# Side-chain swaps in a nanobody designed against a copper chaperone

The target, a copper chaperone from a Nitrospirota bacterium (possibly one domain of it): MKEDTLKIEGLHCGHCTALVKRSLEITKGVESAEVTLKSVKVAYDENLASREDLEAAITRFGYKVTSRRGHEPI

The starting binder, a 122-residue nanobody: QVQLQESGGGLVQAGGSLRLSCAASGNTSSIPIMGWYRQAPGKEREFVAGILEDGLPAYADSVKGRFTISRDNAKNTVYLQMNSLKPEDTAVYYCAVWLRPSRSLRTVPVYWGQGTQVTVSS

In silico complex, binder last:
């Protein structure tokens, strides 16, 4: 069980956060998701879901993932 | 396990309206997300609108305020009301549904319609 935070762009309303949250929740291996206009915090089983699966759940609706970890990039 | 039937496309003048429908049949007891995508010639498919089981909608910025998504859970049907149509809305429109994964599925099951053409003339 792992927890990642991803930075996101393109969300402008609370309904958009609900769409992304639901998309993550129906992804196999995702236990929970916390979505704001700028970030996603997701708890998941890394044996069932990859980082790519999490990103796909967000990007299928035209939103962008702009950071991979939520800590300072190099 | 899910079949999608789209209808309602056609040719319309700029400023006009169309209403798209997509009925889902088969194993449809729970459809968490239904939505619409579109693809213009030579372009990538893009998200247009999505709607949750409880009716909460979300829209791409390019259609917000002009398009309204709705669903009828009793009929497992999603609708897209398209108003104030522009030539740039010309595309093949696809409905899509995302189902809850089962124990045997590794990814979210997604099903797509065959598409319906919308052409907006100026």
């Amino acid at each position: 069980m792992k927890e990642d935070t991803l930075k996101i762009e393109g969300l402008h309303c609370g309904h958009c956060t609900a769409l992304v949250k639901r998309s993550l929740e129906i992804t196999k291996g995702v236990e929970s998701a916390e979505v704001t206009l700028k970030s996603v915090k997701v708890a998941y089983d890394e044996n069932l879901a990859s980082r790519e699966d999490l990103e796909a759940a967000i990007t299928r609706f035209g939103y962008k993932v702009t950071s991979r970890r939520g800590h300072e990039p190099i | 396990q899910v079949q999608l039937q789209e209808s309602g496309g056609g040719l319309v003048q700029a400023g006009g309206s169309l209403r798209l429908s997509c009925a889902a049949s088969g194993n449809t007891s729970s459809i968490p997300i239904m939505g619409w995508y579109r693809q213009a010639p030579g372009k990538e498919r893009e998200f247009v609108a999505g709607i949750l089981e409880d009716g909460l909608p979300a829209y791409a910025d390019s259609v917000k305020g002009r398009f309204t998504i709705s669903r009828d859970n009793a009929k497992n049907t999603v609708y897209l009301q398209m108003n104030s149509l522009k030539p740039e809305d010309t595309a093949v429109y696809y409905c899509a549904v995302w189902l809850r994964p089962s124990r045997s599925l590794r990814t979210v099951p997604v099903y797509w319609g065959q598409g319906t053409q919308v052409t907006v003339s100026s």

The target site comprises helical residues H15, C16, A18, L19, R22, S23, I26, R60 and F61, with H12, K28, G62 and Y63 in loops. The binder meets it with all three CDR loops and with framework residues Y37, F47 and D61. Numbering is sequential along each chain and follows no antibody scheme.

All structures and outcomes here, including every statement about binding, come from computation rather than experiment. Each mutant is made from, and compared with, the current lead, meaning the best design so far. Its swaps, all in the binder, carry forward only if it comes out ahead.

## 1. I33Y/L52I

In CDR1, I33 lies against the target's L19, R22, S23, I26 and F61, while L52 in CDR2 touches the target's A18, L19 and R22. The mutant comes out far behind the starting design in the prediction, with no reliable binding pose. Tyrosine may be too large for the surrounded position 33, though the two swaps cannot be separated.

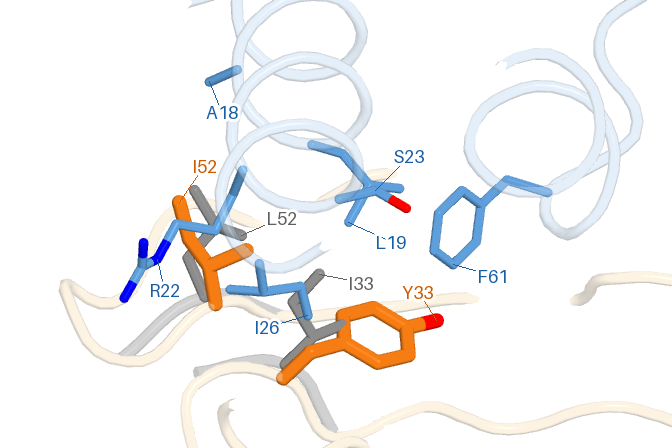
I33Y/L52I overlaid on the earlier pose, with old side chains gray, new ones orange, and target residues including L19, R22 and F61 blue. Only one of the repeated predictions is pictured each time, with dashes for its possible hydrogen bonds; some don't hold up in repeat predictions, and the text doesn't count them.

## 2. L52Y/V108T

L52 contacts the target's A18, L19 and R22, and V108 in CDR3 rests on the target's I26 and T27. The prediction puts this pair behind, and its placement is uncertain. A tyrosine ring could crowd the target helix, while threonine puts a hydroxyl into a partly nonpolar contact.

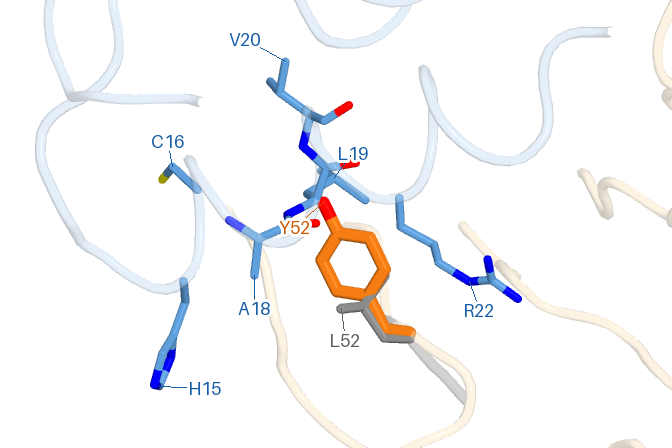
L52Y overlaid on the earlier pose, near target residues A18, L19 and R22.

## 3. W98F/T107G

Both swaps are in CDR3, where W98 leans on the target's R60 and F61 and T107 has no lasting contact. This mutant comes out ahead in the prediction and becomes the current lead. F98 keeps both partners, G107 grazes the target's I26, T27 and K28, and binder L56 gains contact with target A18. The smaller ring may fit more easily, or glycine may let the loop relax.

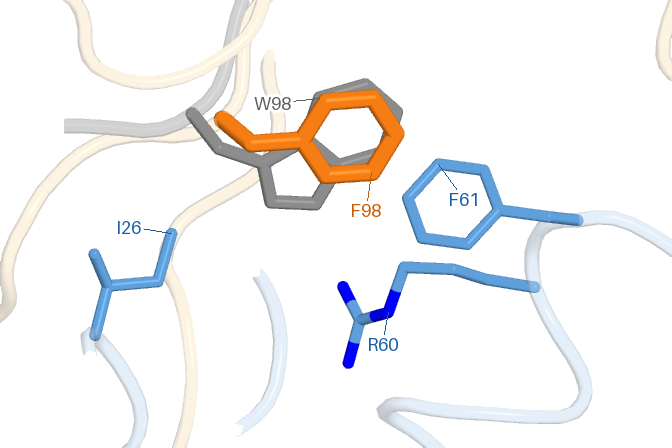
W98F with target residues I26, R60 and F61.

## 4. L52Y/F98E

L52 sits against the target's A18, L19 and R22, and F98 against the target's R60 and F61. In the prediction the mutant falls far behind, without a dependable pose. Glutamate could in principle pair with R60, but it probably cannot replace a ring beside F61. Tyrosine at 52 again accompanies an uncertain placement.

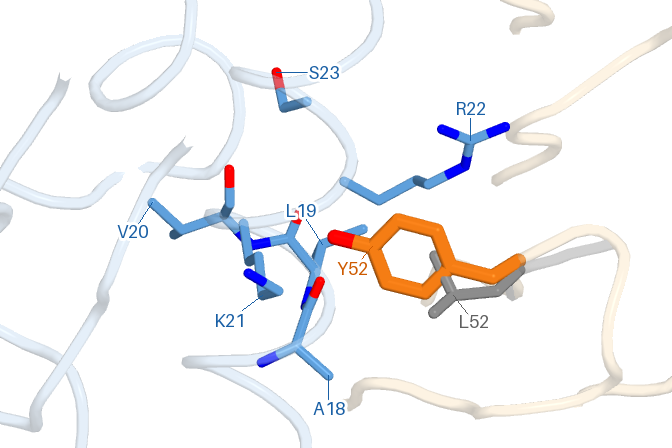
L52Y overlaid on the earlier pose, with target residues A18 through S23.

## 5. P32A/A58V

P32 in CDR1 touches the target's I26, and A58 in CDR2 touches the target's H15 and L19. The pair moves ahead in the prediction and is the new lead. A32 retains I26, and V58 adds target C16 to its contacts. Binder P101 also takes up packing on I26 as binder R100 leaves it. Removing proline may free CDR1 to settle, or valine may fill its space better.

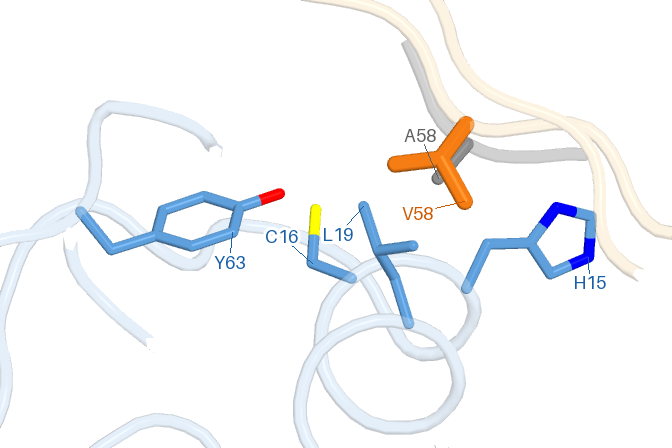
A58V with target residues H15, C16, L19 and Y63.

## 6. G107T/V108W

G107 has no persistent target contact in the current lead, and its neighbor V108 touches the target's T27. The predicted result is far behind, with no trustworthy pose. Restoring threonine restricts the backbone just where tryptophan adds considerable bulk, so CDR3 may no longer lie comfortably against the target.

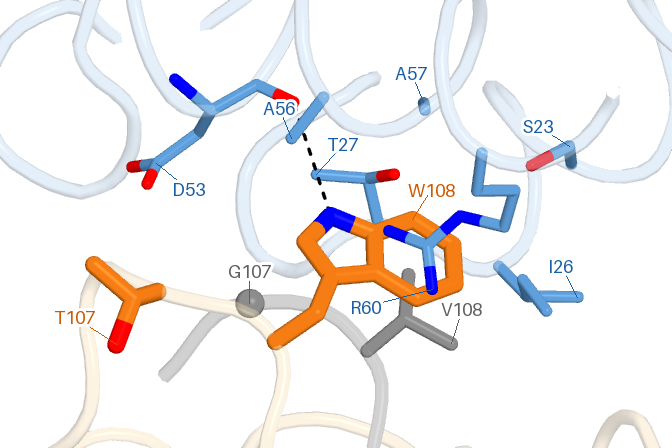
G107T/V108W with target residues including I26, T27 and R60.

## 7. L52I/V58A/S104D

L52 contacts the target's A18, L19 and R22, V58 covers the target's H15, C16 and L19, and S104 in CDR3 brushes the target's K28. Together the swaps come out ahead in the prediction, and this mutant takes over as the current lead.

I52 gives up A18, A58 gives up H15, and D104 makes no stable contact. Binder P57 now packs against H15 instead of hydrogen-bonding to it through the backbone. CDR2 may be better seated, or aspartate may attract K28 from a distance, but the contacts do not clearly explain the gain. The presence of L52I here points to I33Y as the likelier problem in mutant 1.

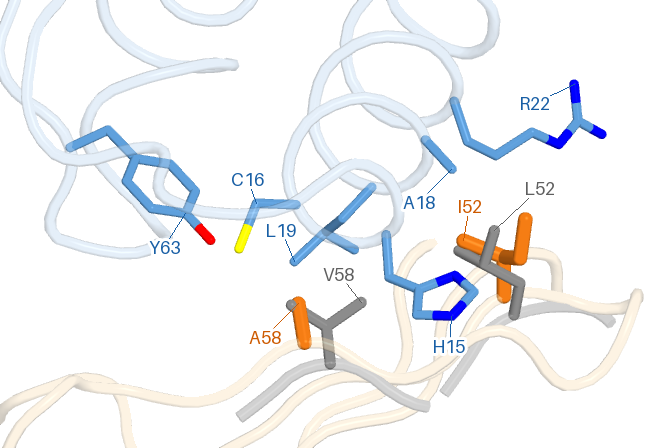
V58A and L52I with target residues including H15, C16, L19 and R22.

## 8. A32Y/P57F/F98L

A32 touches the target's I26, P57 the target's H15, and F98 the target's R60 and F61. This combination lands far behind in the prediction. Y32 keeps I26, but F57 only skims H15, which binder A58 now contacts, and L98 loses F61. Binder I33 also parts from the target's R22, S23 and I26, suggesting that the tyrosine next door pushes CDR1 off the helix.

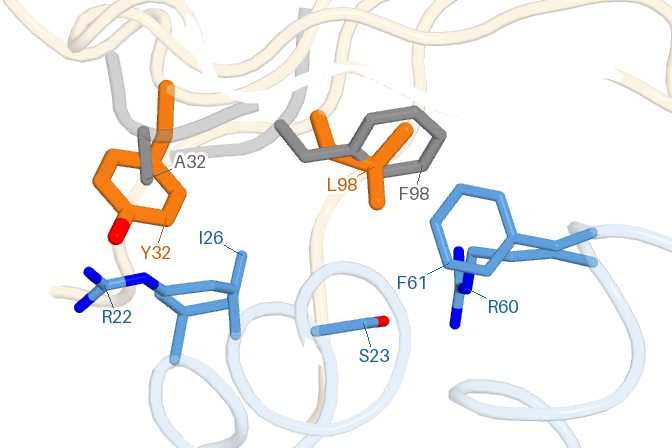
F98L and A32Y with target residues R22, S23, I26, R60 and F61.

## 9. L56Y/A58N

In CDR2, L56 rests on the target's H15 and A58 on the target's C16 and L19. The prediction leaves the mutant far behind. Y56 shifts to target A18, while N58 loses C16 and hydrogen-bonds to target Y63. Binder P57 leaves H15, and binder D61 loses its hydrogen bond to target H12. The new polar contact apparently does not make up for these losses.

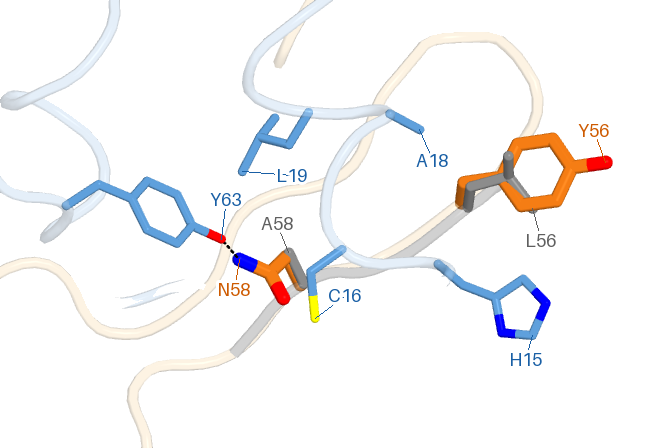
A58N and L56Y with target residues H15, C16, A18, L19 and Y63.

## 10. I33Y/L56S

I33 spans the target's L19, R22, S23, I26 and F61, and L56 covers the target's H15. The mutant trails far behind in the prediction and cannot be placed with confidence. This repeats the earlier result with Y33, consistent with crowding, although serine also removes nonpolar surface at 56.

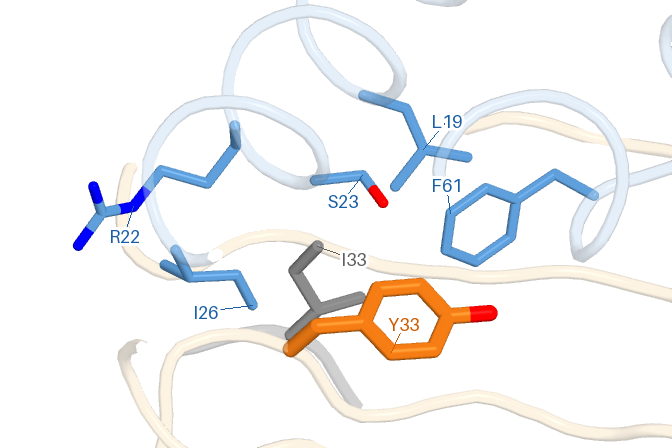
I33Y overlaid on the earlier pose, with target residues L19, R22, S23, I26 and F61.

## 11. E53D/S102F

E53 in CDR2 packs against the target's R22 and forms a salt bridge with it, while S102 in CDR3 just reaches the target's K28. These swaps come out far behind in the prediction. Binder D53 keeps the bridge but not the packing, F102 remains marginal, and binder I33 loses target I26. Glutamate's extra methylene may matter as well as its charge.

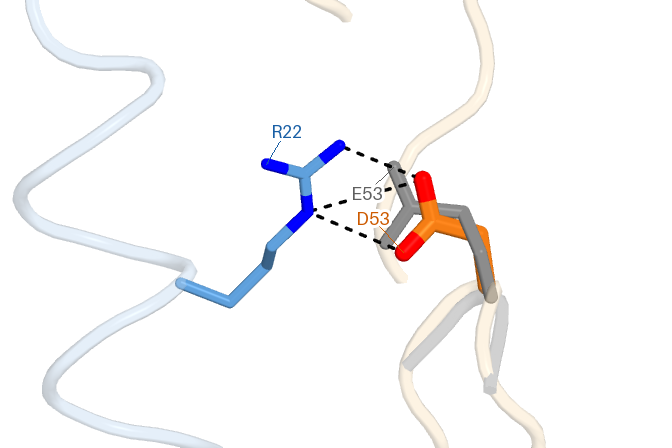
E53D with target residue R22.

## 12. L56I/F98I

L56 lies on the target's H15, and F98 on the target's R60 and F61. The double isoleucine mutant is predicted to finish behind. I56 adds target A18, and I98 trades R60 for target I26. Binder I33 loses F61, and binder P57 loses H15. Branching close to the backbone may disturb neighboring contacts even though both positions stay hydrophobic.

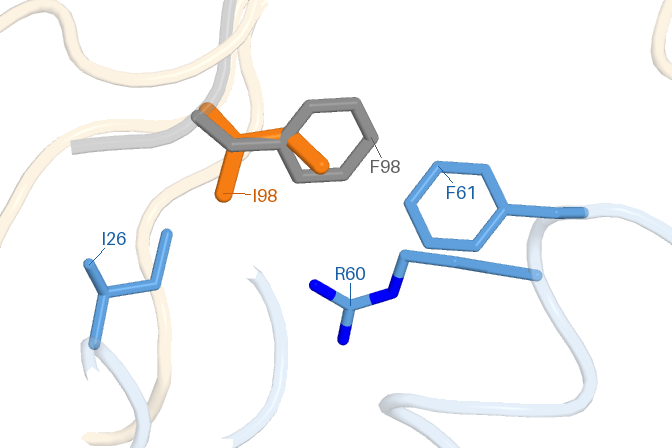
F98I with target residues I26, R60 and F61.

## 13. I33V/P101N/S102R

I33 contacts the target's L19, R22, S23, I26 and F61. In CDR3, P101 packs on the target's I26 and K28, and S102 grazes that lysine. The prediction ranks the mutant far behind. V33 holds only L19 and F61, suggesting that valine is too short. N101 keeps its partners and adds a backbone-to-backbone hydrogen bond with I26, while R102 brings a like charge near K28 with little contact.

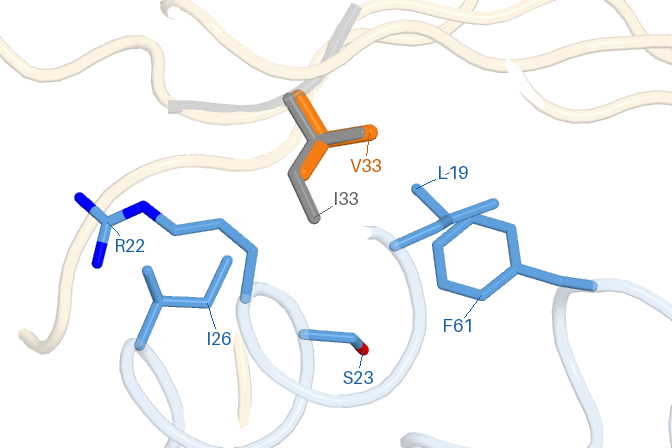
I33V with target residues L19, R22, S23, I26 and F61.

## 14. L56M/F98M

The swapped residues are again L56, on the target's H15, and F98, on the target's R60 and F61. With methionines, the design comes out behind in the prediction. Both keep their partners, M56 adds target A18, and binder R106 forms a salt bridge with target D53. Yet binder I33 loses F61 and binder P57 loses H15, as in mutant 12. Flexible side chains may support the surrounding packing less well.

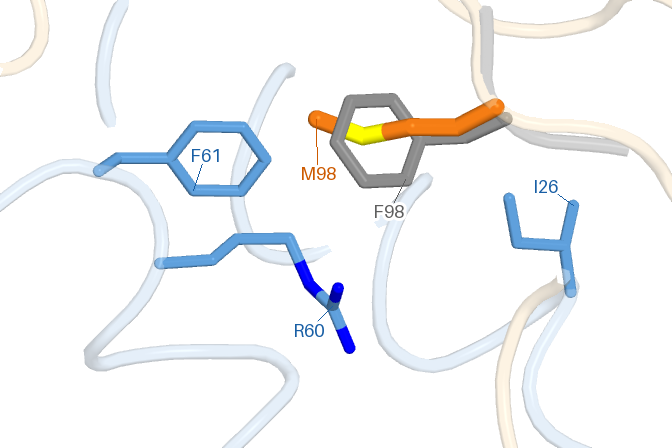
F98M with target residues I26, R60 and F61.

## 15. I52L/F98Y/S102Y

I52 touches the target's L19 and R22, F98 the target's R60 and F61, and S102 the edge of the target's K28. This mutant ends up far behind in the prediction. L52 regains target A18, Y98 keeps both partners, and Y102 stays peripheral. Binder P57 returns from packing on target H15 to a backbone hydrogen bond, and binder I33 loses target I26 and F61. The hydroxyl at 98 may unsettle the hydrophobic center, though the other swaps could contribute.

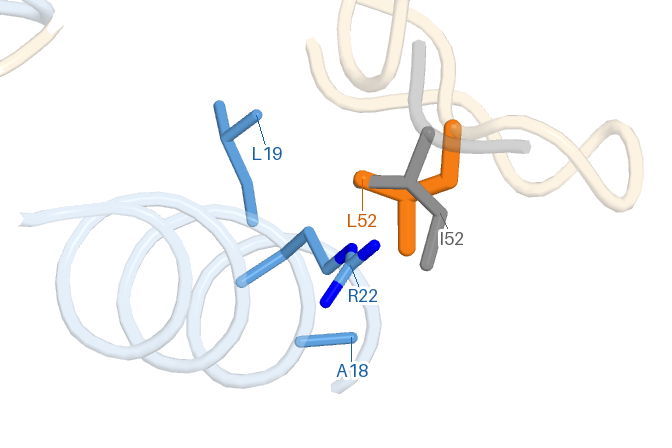
I52L with target residues A18, L19 and R22.

## 16. A32S/E53W

A32 rests on the target's I26, and E53 both packs and pairs with the target's R22. Far behind is where the prediction places this mutant. S32 keeps I26 and hydrogen-bonds to R22, but W53 hardly reaches the arginine, and binder F47 loses target L19. Binder R100 is no longer near the like charge of R22, yet losing the salt bridge probably outweighs that relief.

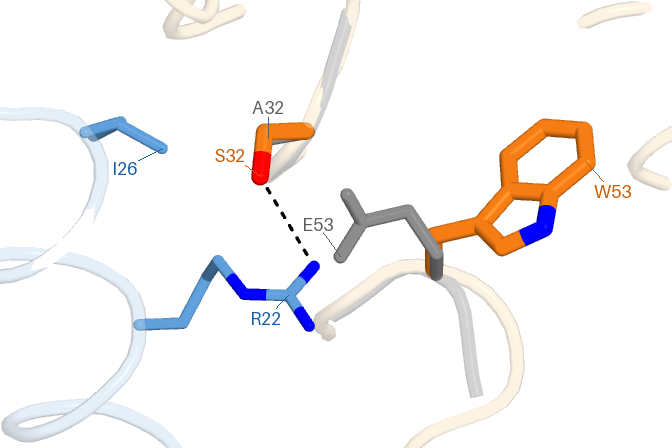
A32S and E53W with target residues R22 and I26.

## 17. L56I/L99Q/D104E

L56 packs on the target's H15. In CDR3, L99 lightly touches the target's I26 and D104 has no regular partner. The mutant comes out behind in the prediction. Q99 only brushes I26, and E104 only brushes target K28. I56 adds target A18 while binder P57 again loses H15, suggesting that leucine better preserves the shape of CDR2.

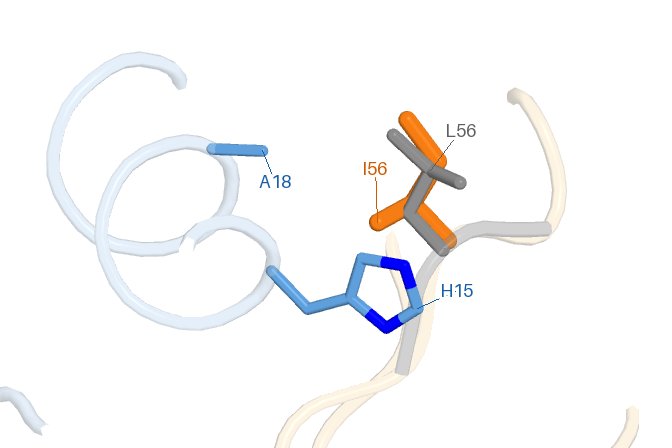
L56I with target residues H15 and A18.

## 18. P57S/L99N

P57 lies against the target's H15, and L99 makes slight contact with the target's I26. In the prediction, these polar replacements drop far behind. S57 offers H15 a backbone hydrogen bond in place of packing, and N99 stays marginal. Proline's rigidity and nonpolar ring may both help here, although N99 could also alter CDR3.

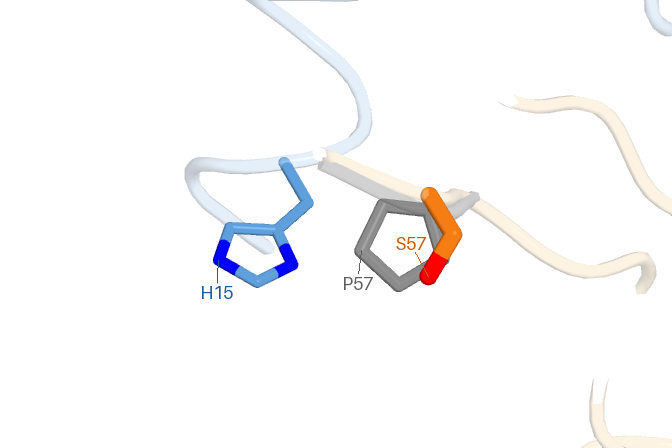
P57S with target residue H15.

## The best design and what the target favors

Mutant 7 is the best design overall, far ahead of the start in the prediction, with a confidently modelled interface. It carries P32A/L52I/W98F/S104D/T107G, position 58 having returned to alanine.

Its sequence: QVQLQESGGGLVQAGGSLRLSCAASGNTSSIAIMGWYRQAPGKEREFVAGIIEDGLPAYADSVKGRFTISRDNAKNTVYLQMNSLKPEDTAVYYCAVFLRPSRDLRGVPVYWGQGTQVTVSS

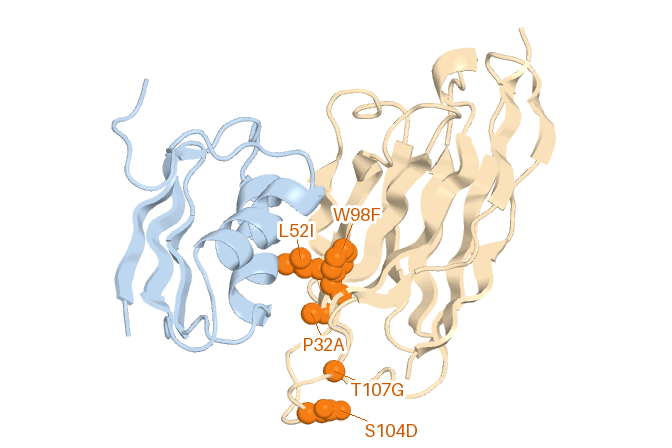
The final complex, with the target pale blue, the binder pale orange, and side chains that differ from the start as orange spheres.

Because no swap is tested alone, preferences at individual positions are inferences. The predictions favor a closely fitted hydrophobic center over the target's L19, I26 and F61. Binder position 33 suits isoleucine, with small alanine beside it at 32 and isoleucine or leucine at 52. Phenylalanine suits 98, against the target's R60 and F61. Framework Y37 and F47, never varied, support this region.

Around the center, the predictions favor glutamate at 53 for the target's R22, and leucine and proline at 56 and 57 for the target's H15. A small nonpolar residue at 58 covers the target's C16 and L19, and binder D61 hydrogen-bonds to the target's H12. In CDR3, the best design keeps P101 against the target's I26 and K28, and glycine at 107.

The predictions disfavor tyrosine at binder positions 32, 33 and 52, tryptophan at 53 and 108, and bulky additions at 102, which gain little contact. New hydrogen bonds or salt bridges do not appear to compensate for disturbed packing, particularly that of binder I33 on the target's I26 and F61, or of binder P57 on the target's H15.